Swapping side chains on a peroxiredoxin minibinder

The target is a bacterial thioredoxin-dependent peroxiredoxin: MPNIGDKAPDFNLLDQNLERVELKKMLAKGKTLLVFYPGNDTPVCTAQLCDYRDHYAGFQKLGVQIYGISIAPTETQANLKFSEKYHFPFPLLNDYDGRVTKSYQVMSMLGMPKRALFLLSEDGTILYKHVESLPIFRKAGEELLQELQEAIAKAPAAAPASGHH

The starting binder is: MFEEYFDNMDKEELRREELEAASMMELMLEHPDIFGLSKEEIEEMKKKARKFKEEVKASGDSVEELREEFFELRKVVLSLI

Co-folded model of the target and the binder:
């Protein structure tokens, strides 16, 4: 059960440009926000991701990388079209078989991701988790930035490697 | 595809998923201001969700016969979110 304090499930997915994105490599670059959303170019999903695009400088100031995760057919270039249409400055990852969505336990009964947010520390620990009760709700970007800042402030300082040899 | 996802469920899983999806749609429609839909459109959608839910409850071993209605419900939900 991926809750705050747990290690996030690992993954390796293709982005909208069909380039590999590995979670461990993402985490080596900094804290990472995963944005699970039900579908491409639908009203609430579009509003959410555009809002995070419009607040992108705030996430950068917090040192937080953003990645969108949804499920789309691999042959349709749906993620690329969605990203280009709205000029998203962050990657859209395709969980084409739903395995990552299931491993984070945010698969809905309609075979699509729930709308959910996970902030991961550099060591893969979940620092923040928010799962919408209904897919019509979304966390506003300004509110999210405040909550992420609070979660980061409450996180223990990164411990040195344990040194177990 | 999502069709393969649903086609691989056993009957008990499928019944649960169909009931929960109909209930989710009913709950979403209690927030009509979000959708920009007319009062008439909201009531028609609620009626369809309730009818589907009753059909699932009454289906017994024929729950798989409601597959196309379930997929149509999914399309409606996607159009709203």
């Amino acid at each position: 059960m991926p809750n705050i304090g747990d290690k996030a499930p690992d993954f390796n997915l293709l982005d909208q440009n069909l380039e590999r994105v590995e979670l461990k490599k993402m985490l080596a670059k900094g804290k990472t926000l995963l944005v699970f959303y039900p579908g491409n170019d639908t009203p609430v999903c579009t509003a959410q991701l555009c809002d995070y695009r419009d607040h992108y400088a705030g996430f950068q100031k917090l040192g937080v990388q953003i990645y969108g995760i949804s499920i789309a057919p691999t042959e349709t270039q749906a993620n690329l079209k969605f990203s280009e249409k709205y000029h998203f400055p962050f990657p859209l990852l395709n969980d084409y078989d739903g395995r990552v969505t299931k491993s984070y336990q945010v698969m809905s009964m309609l075979g699509m991701p729930k709308r959910a947010l996970f902030l991961l520390s550099e060591d893969g620990t979940i620092l923040y988790k928010h799962v919408e009760s209904l897919p019509i709700f979304r966390k506003a970007g300004e509110e999210l930035l405040q909550e992420l800042q609070e979660a980061i402030a409450k996180a223990p300082a990164a411990a040195p490697a344990s040194g177990h040899h | 595809m999502f069709e393969e996802y649903f086609d691989n469920m056993d009957k008990e899983e499928l019944r649960r998923e169909e009931l929960e999806a109909a209930s989710m749609m009913e709950l979403m429609l209690e927030h009509p201001d979000i959708f920009g839909l007319s009062k008439e459109e909201i009531e028609e959608m609620k009626k369809k969700a309730r009818k589907f839910k009753e059909e699932v409850k009454a289906s017994g071993d024929s729950v798989e016969e409601l597959r196309e209605e379930f997929f149509e419900l999914r399309k409606v939900v996607l159009s709203l979110i």

Nothing here was tested at the bench, so every structure and every change in binding is a computed prediction.

Q: What happens when the binder's Leu78 goes to Ile and Ile81 to Tyr? Leu78 rests on target Met112. Ile81, the final residue, touches target Pro38, Pro135 and Ile136, while its backbone hydrogen-bonds to Val44, Cys45 and Arg115.

A: The design scores below the starting sequence, which remains the parent. Ile78 still meets Met112, and Tyr81 keeps the backbone bonds but trades Ile136 for Met112 and Thr42. Binder Ala21 and Met24 lose target Leu110, so the larger ring may shift how the helices sit.

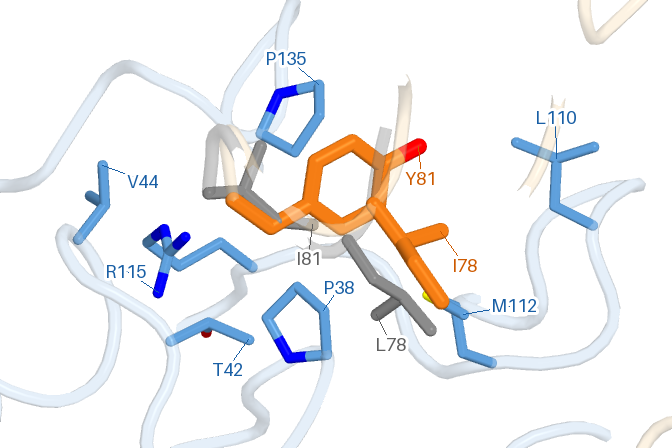
Ile81 to Tyr and Leu78 to Ile near target Pro38, Met112 and Pro135, with old side chains gray, new ones orange and target residues blue. Each close-up shows one of several predicted models, with close polar atoms joined by dashes; the text follows the consensus of the predictions, so the two can differ.

Q: How about Leu27 to Phe, His31 to Ile, Phe35 to Leu and Ile81 to Val? Binder Leu27 lies against target Leu134, His31 against Ile136 and Phe137, and Phe35 against Ile136.

A: A weaker binder is expected, and the parent sequence stays. Phe27 and Leu35 keep their partners, but Ile31 and Val81 both let go of target Ile136. Thinner coverage there could explain the drop.

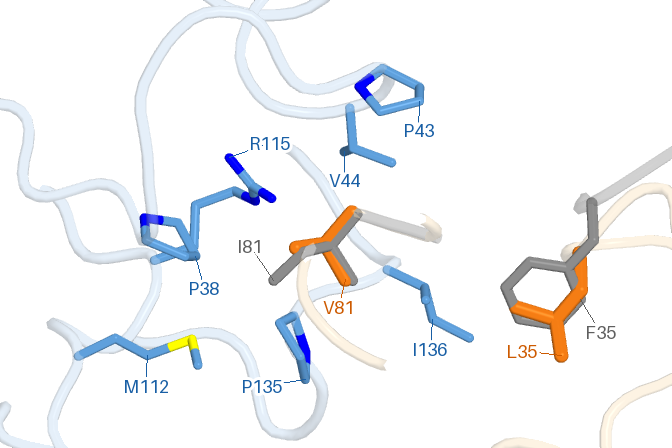
Ile81 to Val and Phe35 to Leu, with target Pro38, Pro135 and Ile136.

Q: What about Met28 to Leu with His31 to Tyr? Binder Met28 spans target Pro135 and Ile136, beside the patch His31 covers.

A: This pair scores below the parent sequence and is dropped. Tyr31 adds target Leu134, but Leu28 reaches only Pro135, and binder Ile81 also loses Ile136. Methionine's long, flexible chain may bridge this ridge better than branched leucine.

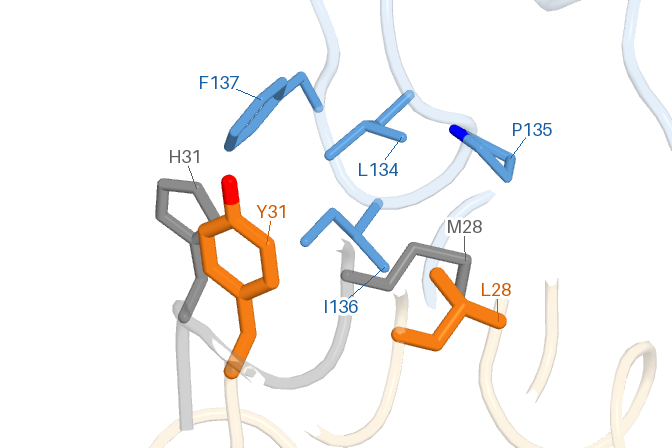
His31 to Tyr and Met28 to Leu along target Leu134 through Phe137.

Q: How does Val77 to Phe fare alongside Ile81 to Val? Binder Val77 touches target Leu110, and Ile81 sits among Pro38, Pro135 and Ile136.

A: The design is expected to be a stronger binder and becomes the parent sequence. Phe77 reaches both Leu110 and Pro135, while Val81 keeps the backbone bonds and Pro135. The ring plausibly fills a hydrophobic gap that valine could not span, though the swaps may work as a pair.

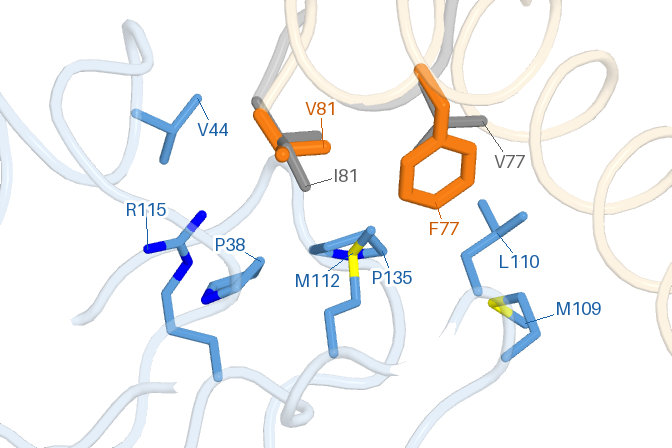
Ile81 to Val and Val77 to Phe near target Leu110, Met112 and Pro135.

Q: And Phe77 to Leu with Val81 to Phe? The binder's Phe77 links target Leu110 and Pro135, and Val81 lies at the backbone anchor by Val44 and Cys45.

A: The score falls far below that of the parent sequence, which is kept. The prediction finds no reliable placement for the binder, so there are no contacts to read. Moving the bulk to the very end of the chain may crowd the anchor.

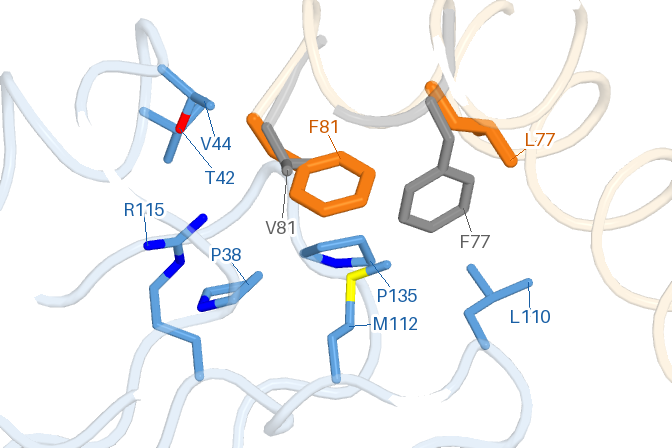
Val81 to Phe and Phe77 to Leu, with target Val44, Leu110 and Pro135.

Q: What do Phe35 to Met and Leu80 to Val do? Binder Phe35 leans on target Ile136, and Leu80 only grazes Pro43, Val44 and Ile136.

A: The design scores about level with the parent sequence and does not replace it. Each new residue makes the same contacts as the old, suggesting that a similarly greasy side chain will serve at either place.

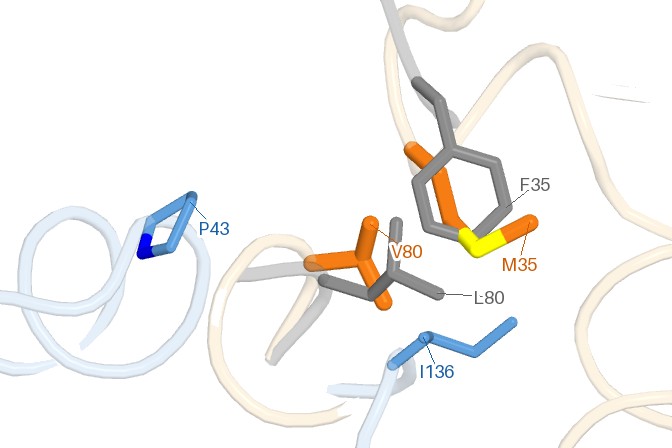
Leu80 to Val and Phe35 to Met beside target Pro43 and Ile136.

Q: What if Met1 goes to Tyr and Val81 to Phe? In the parent sequence, Met1 touches target Ile71, and Val81 holds the anchor next to Pro135.

A: A much weaker binder is expected, with no dependable docked structure, and neither swap is kept. Phe81 is shared with the earlier design that failed to dock, making it the likely cause. Tyr81 did dock, however, so size may not be the whole story.

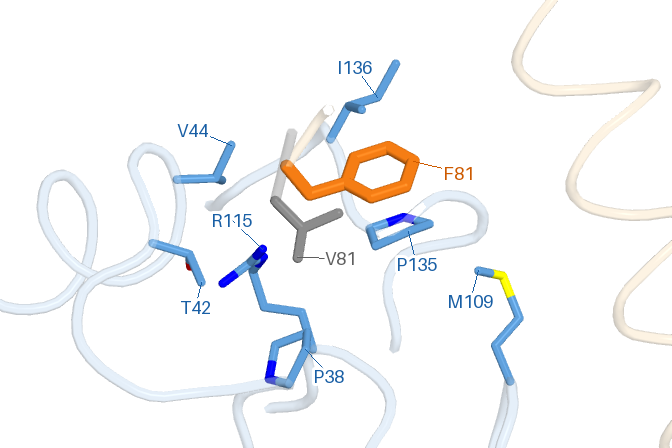
Val81 to Phe among target Pro38, Val44, Arg115 and Pro135.

Q: How do Phe2 to Tyr and Phe77 to Met compare? Both binder rings touch target Leu110, and Phe77 also meets Pro135.

A: They score below the parent sequence and are set aside. Tyr2 leaves Leu110 to hydrogen-bond with the backbone of target Ile71, and Met77 loses Pro135. Binder Tyr5, Glu17 and Ala21 also part from Leu110, so the new polar bond probably cannot repay the lost packing.

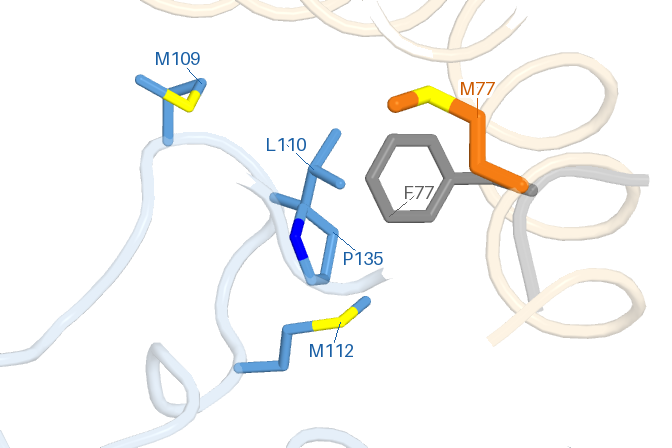
Phe77 to Met near target Leu110, Met112 and Pro135.

Q: What about Gly36 to Asp and Asp61 to Asn? Both sit in binder loops with no lasting contact to the target.

A: The design scores above the parent sequence and takes its place. Neither new residue reaches the target, and binder Leu78 loses Thr42, so the contacts do not explain the gain. An effect on the binder's own loops is possible.

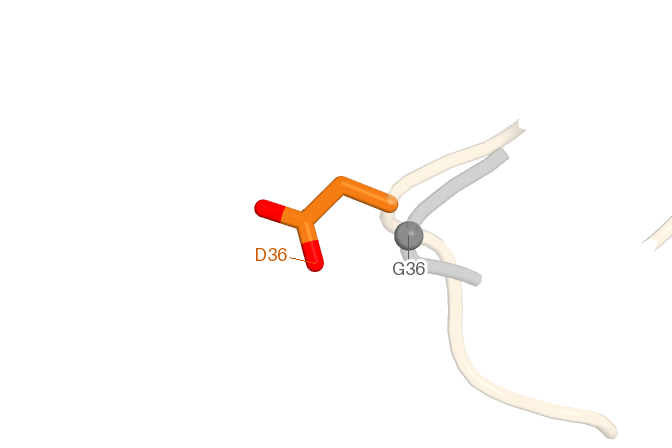
Gly36 to Asp, with no target residue near enough to draw.

Q: What comes of Tyr5 to Phe with Arg74 to Gln? Binder Tyr5 rests on target Gly111, and Arg74 lies against Leu110 and hydrogen-bonds to its backbone.

A: The result is expected to be a weaker binder, so the parent sequence stands. Phe5 makes no stable contact, and Gln74 merely brushes Leu110 without the bond. Both swaps seem to loosen the hold on this target loop.

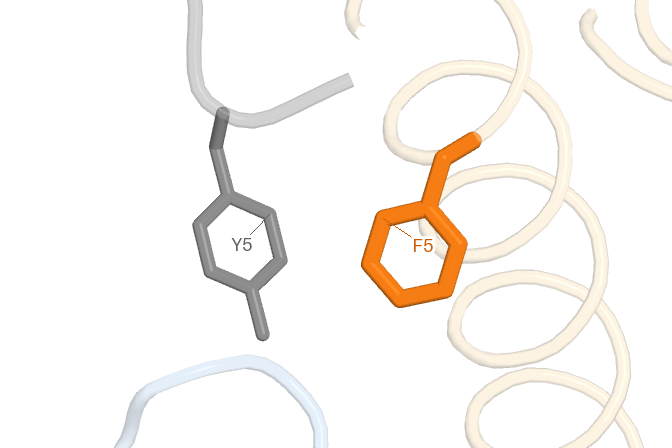
Tyr5 to Phe, with the old binder laid onto the new pose and no target residue close enough to draw.

Q: And Glu20 to Gln, His31 to Leu, Ser79 to Asn and Val81 to Ala together? Binder Glu20 and Ser79 skim target Met109 and Pro43, respectively. His31 covers Ile136 and Phe137, and Val81 touches Pro38 and Pro135 at the anchor.

A: This design scores far below the parent sequence and is discarded. It yields no trustworthy pose. Alanine may underfill the space by the prolines, and leucine may fit poorly in place of a flat ring, but no single swap can be blamed.

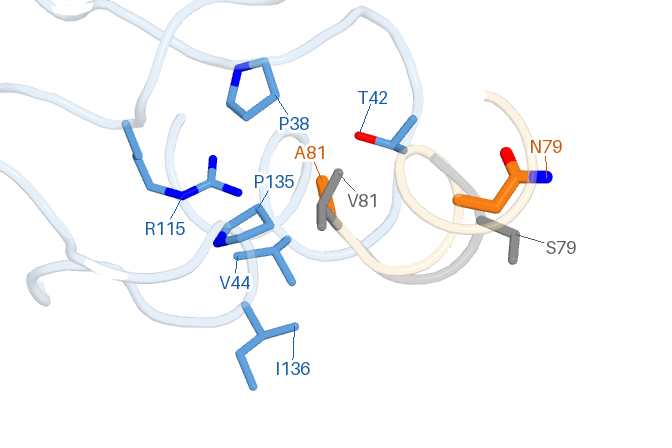
Val81 to Ala and Ser79 to Asn, with target Pro38, Val44 and Pro135.

Q: How do Tyr5 to His and Leu27 to Glu turn out? The binder's Tyr5 touches target Gly111, and Leu27 touches Leu134.

A: A stronger binder is expected, and this becomes the parent sequence. His5 hydrogen-bonds to the backbone of target Asp97. Glu27 still meets Leu134, and binder Met28 now does too. Position 27 may be an exposed rim, where glutamate's carbon stem can pack while its charge stays in water.

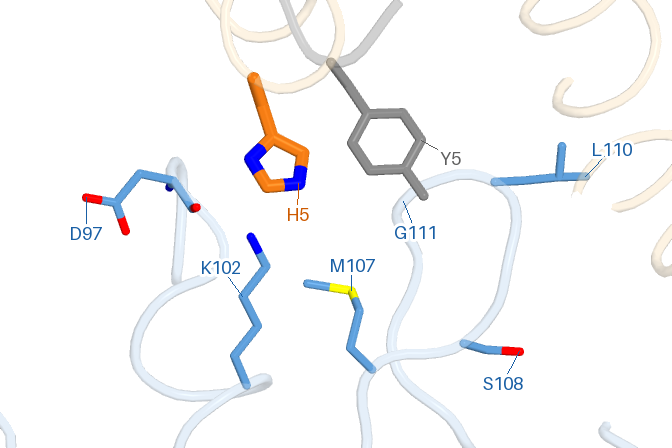
Tyr5 to His near target Asp97, Leu110 and Gly111.

Q: What about Ala49 to Val with Arg74 to Gln? Binder Ala49 makes no regular target contact, while Arg74 grips Leu110 through packing and a bond to its backbone.

A: The pair scores far below the parent sequence, which carries on. This time Gln74 keeps both interactions, yet binder Glu17 and Phe77 lose Leu110, and Met24 moves from Pro135 to Leu110. Arginine may help position its neighbors, or Val49 may strain the binder's third helix. The contacts leave the size of the drop unclear.

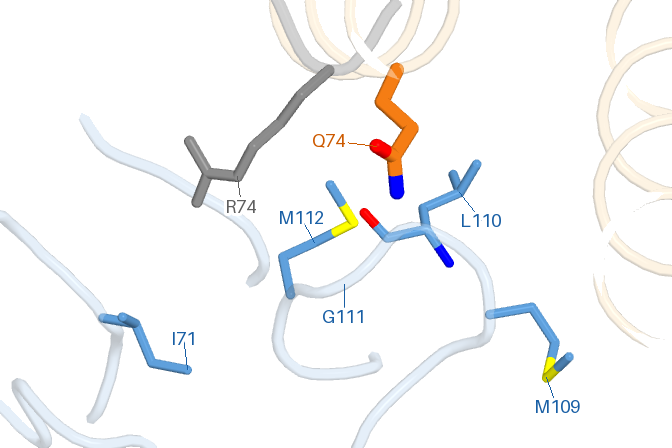
Arg74 to Gln beside target Met109, Leu110 and Met112.

Q: What follows from Met1 to Ser, Glu17 to Thr, Ala21 to Gln and Ile34 to Glu? Binder Met1 grazes target Glu75. Glu17 touches Met109 and bonds to the Leu110 backbone, Ala21 touches both, and Ile34 lies on Ile136 and Phe137.

A: The design scores above the parent sequence and replaces it. Ser1 is clear of the target, Thr17 makes only light contact, Gln21 keeps Leu110, and Glu34 keeps both partners. Binder Phe2 gains Leu110 and Gly111, although other contacts are lost. Polar side chains may suit these edges, but the credit cannot be divided.

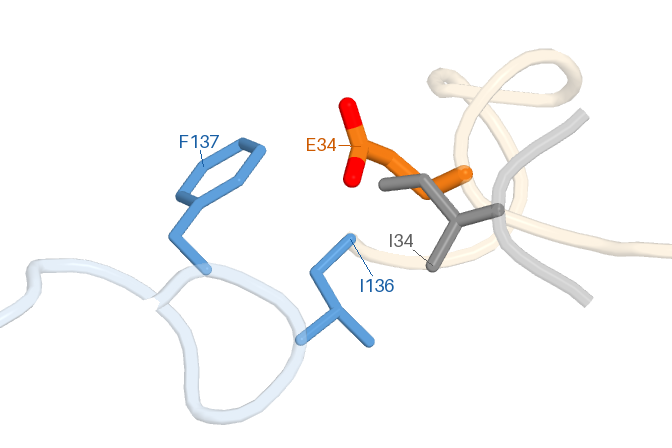
Ile34 to Glu next to target Ile136 and Phe137.

Q: What happens with Phe35 to Thr and Phe71 to His? Binder Phe35 sits on target Ile136, and Phe71 has no consistent target partner.

A: Predicted binding is about unchanged, and the parent sequence is retained. Thr35 only skims Ile136, binder His31 loses it, and His71 stays off the target. The ring at position 35 appears dispensable.

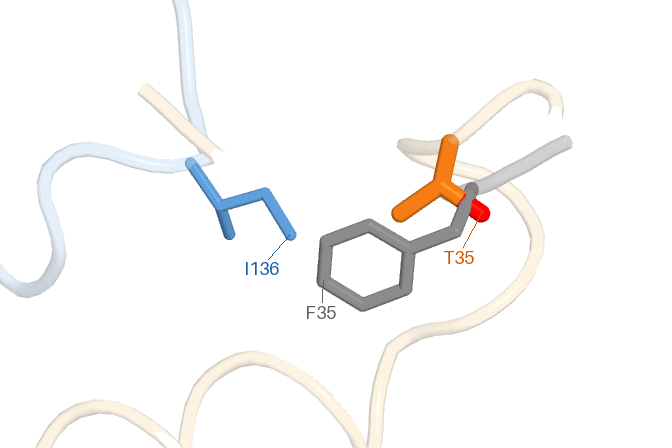
Phe35 to Thr beside target Ile136.

Q: And Glu27 to Trp with Phe35 to Tyr? Binder Glu27 meets target Leu134, and Phe35 meets Ile136.

A: This is expected to be a much weaker binder, and the parent sequence holds. Both new rings keep the same partners, so the contacts offer little explanation. Phe27 was also in a lower-scoring design, hinting that aromatic bulk is unwelcome there.

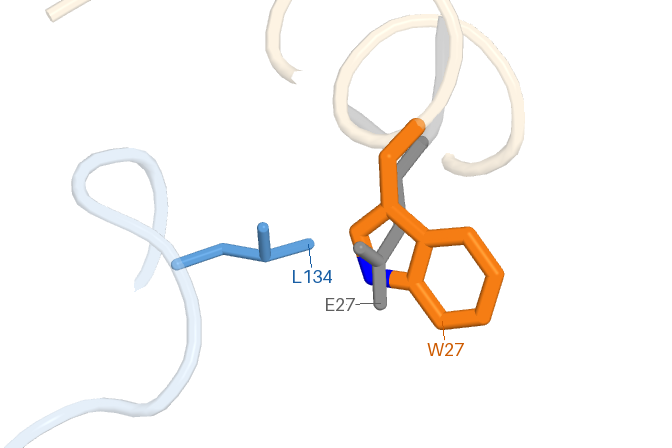
Glu27 to Trp beside target Leu134.

The best design overall is the one that introduced Ser1, Thr17, Gln21 and Glu34, and it also carries His5, Glu27, Asp36, Asn61, Phe77 and Val81. It scores far above the start, with a confidently predicted interface.

Its sequence is: SFEEHFDNMDKEELRRTELEQASMMEEMLEHPDEFDLSKEEIEEMKKKARKFKEEVKASGNSVEELREEFFELRKVFLSLV

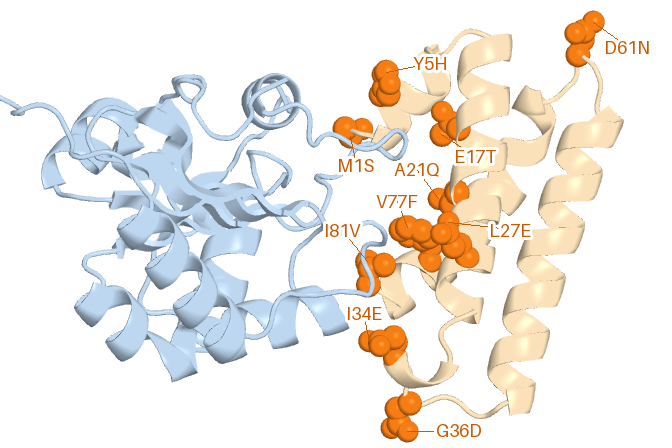
The final complex, with the target pale blue, the binder pale orange and side chains that differ from the start as orange spheres.

The predictions favor a binder that anchors its end and covers two hydrophobic patches. Binder position 81 bonds through its backbone to target Thr42, Val44, Cys45 and Arg115, and a compact valine suits it. Around target Leu110 and Met112, the favored set is Phe2, Arg74, Phe77 and Leu78. Along target Leu134 to Phe137, it is the flexible Met24 and Met28 with the ring of His31. Polar side chains fit at binder positions 5, 17, 21, 27 and 34, and position 35 tolerates Met or Thr.

The predictions argue against Phe, Tyr or Ala at binder position 81, Leu or Met at 77, Gln at 74, aromatic rings at 27 and replacing His31. Each of these was tried alongside other swaps, so the warnings are firmest where the pattern repeats, as with Phe81 and Gln74.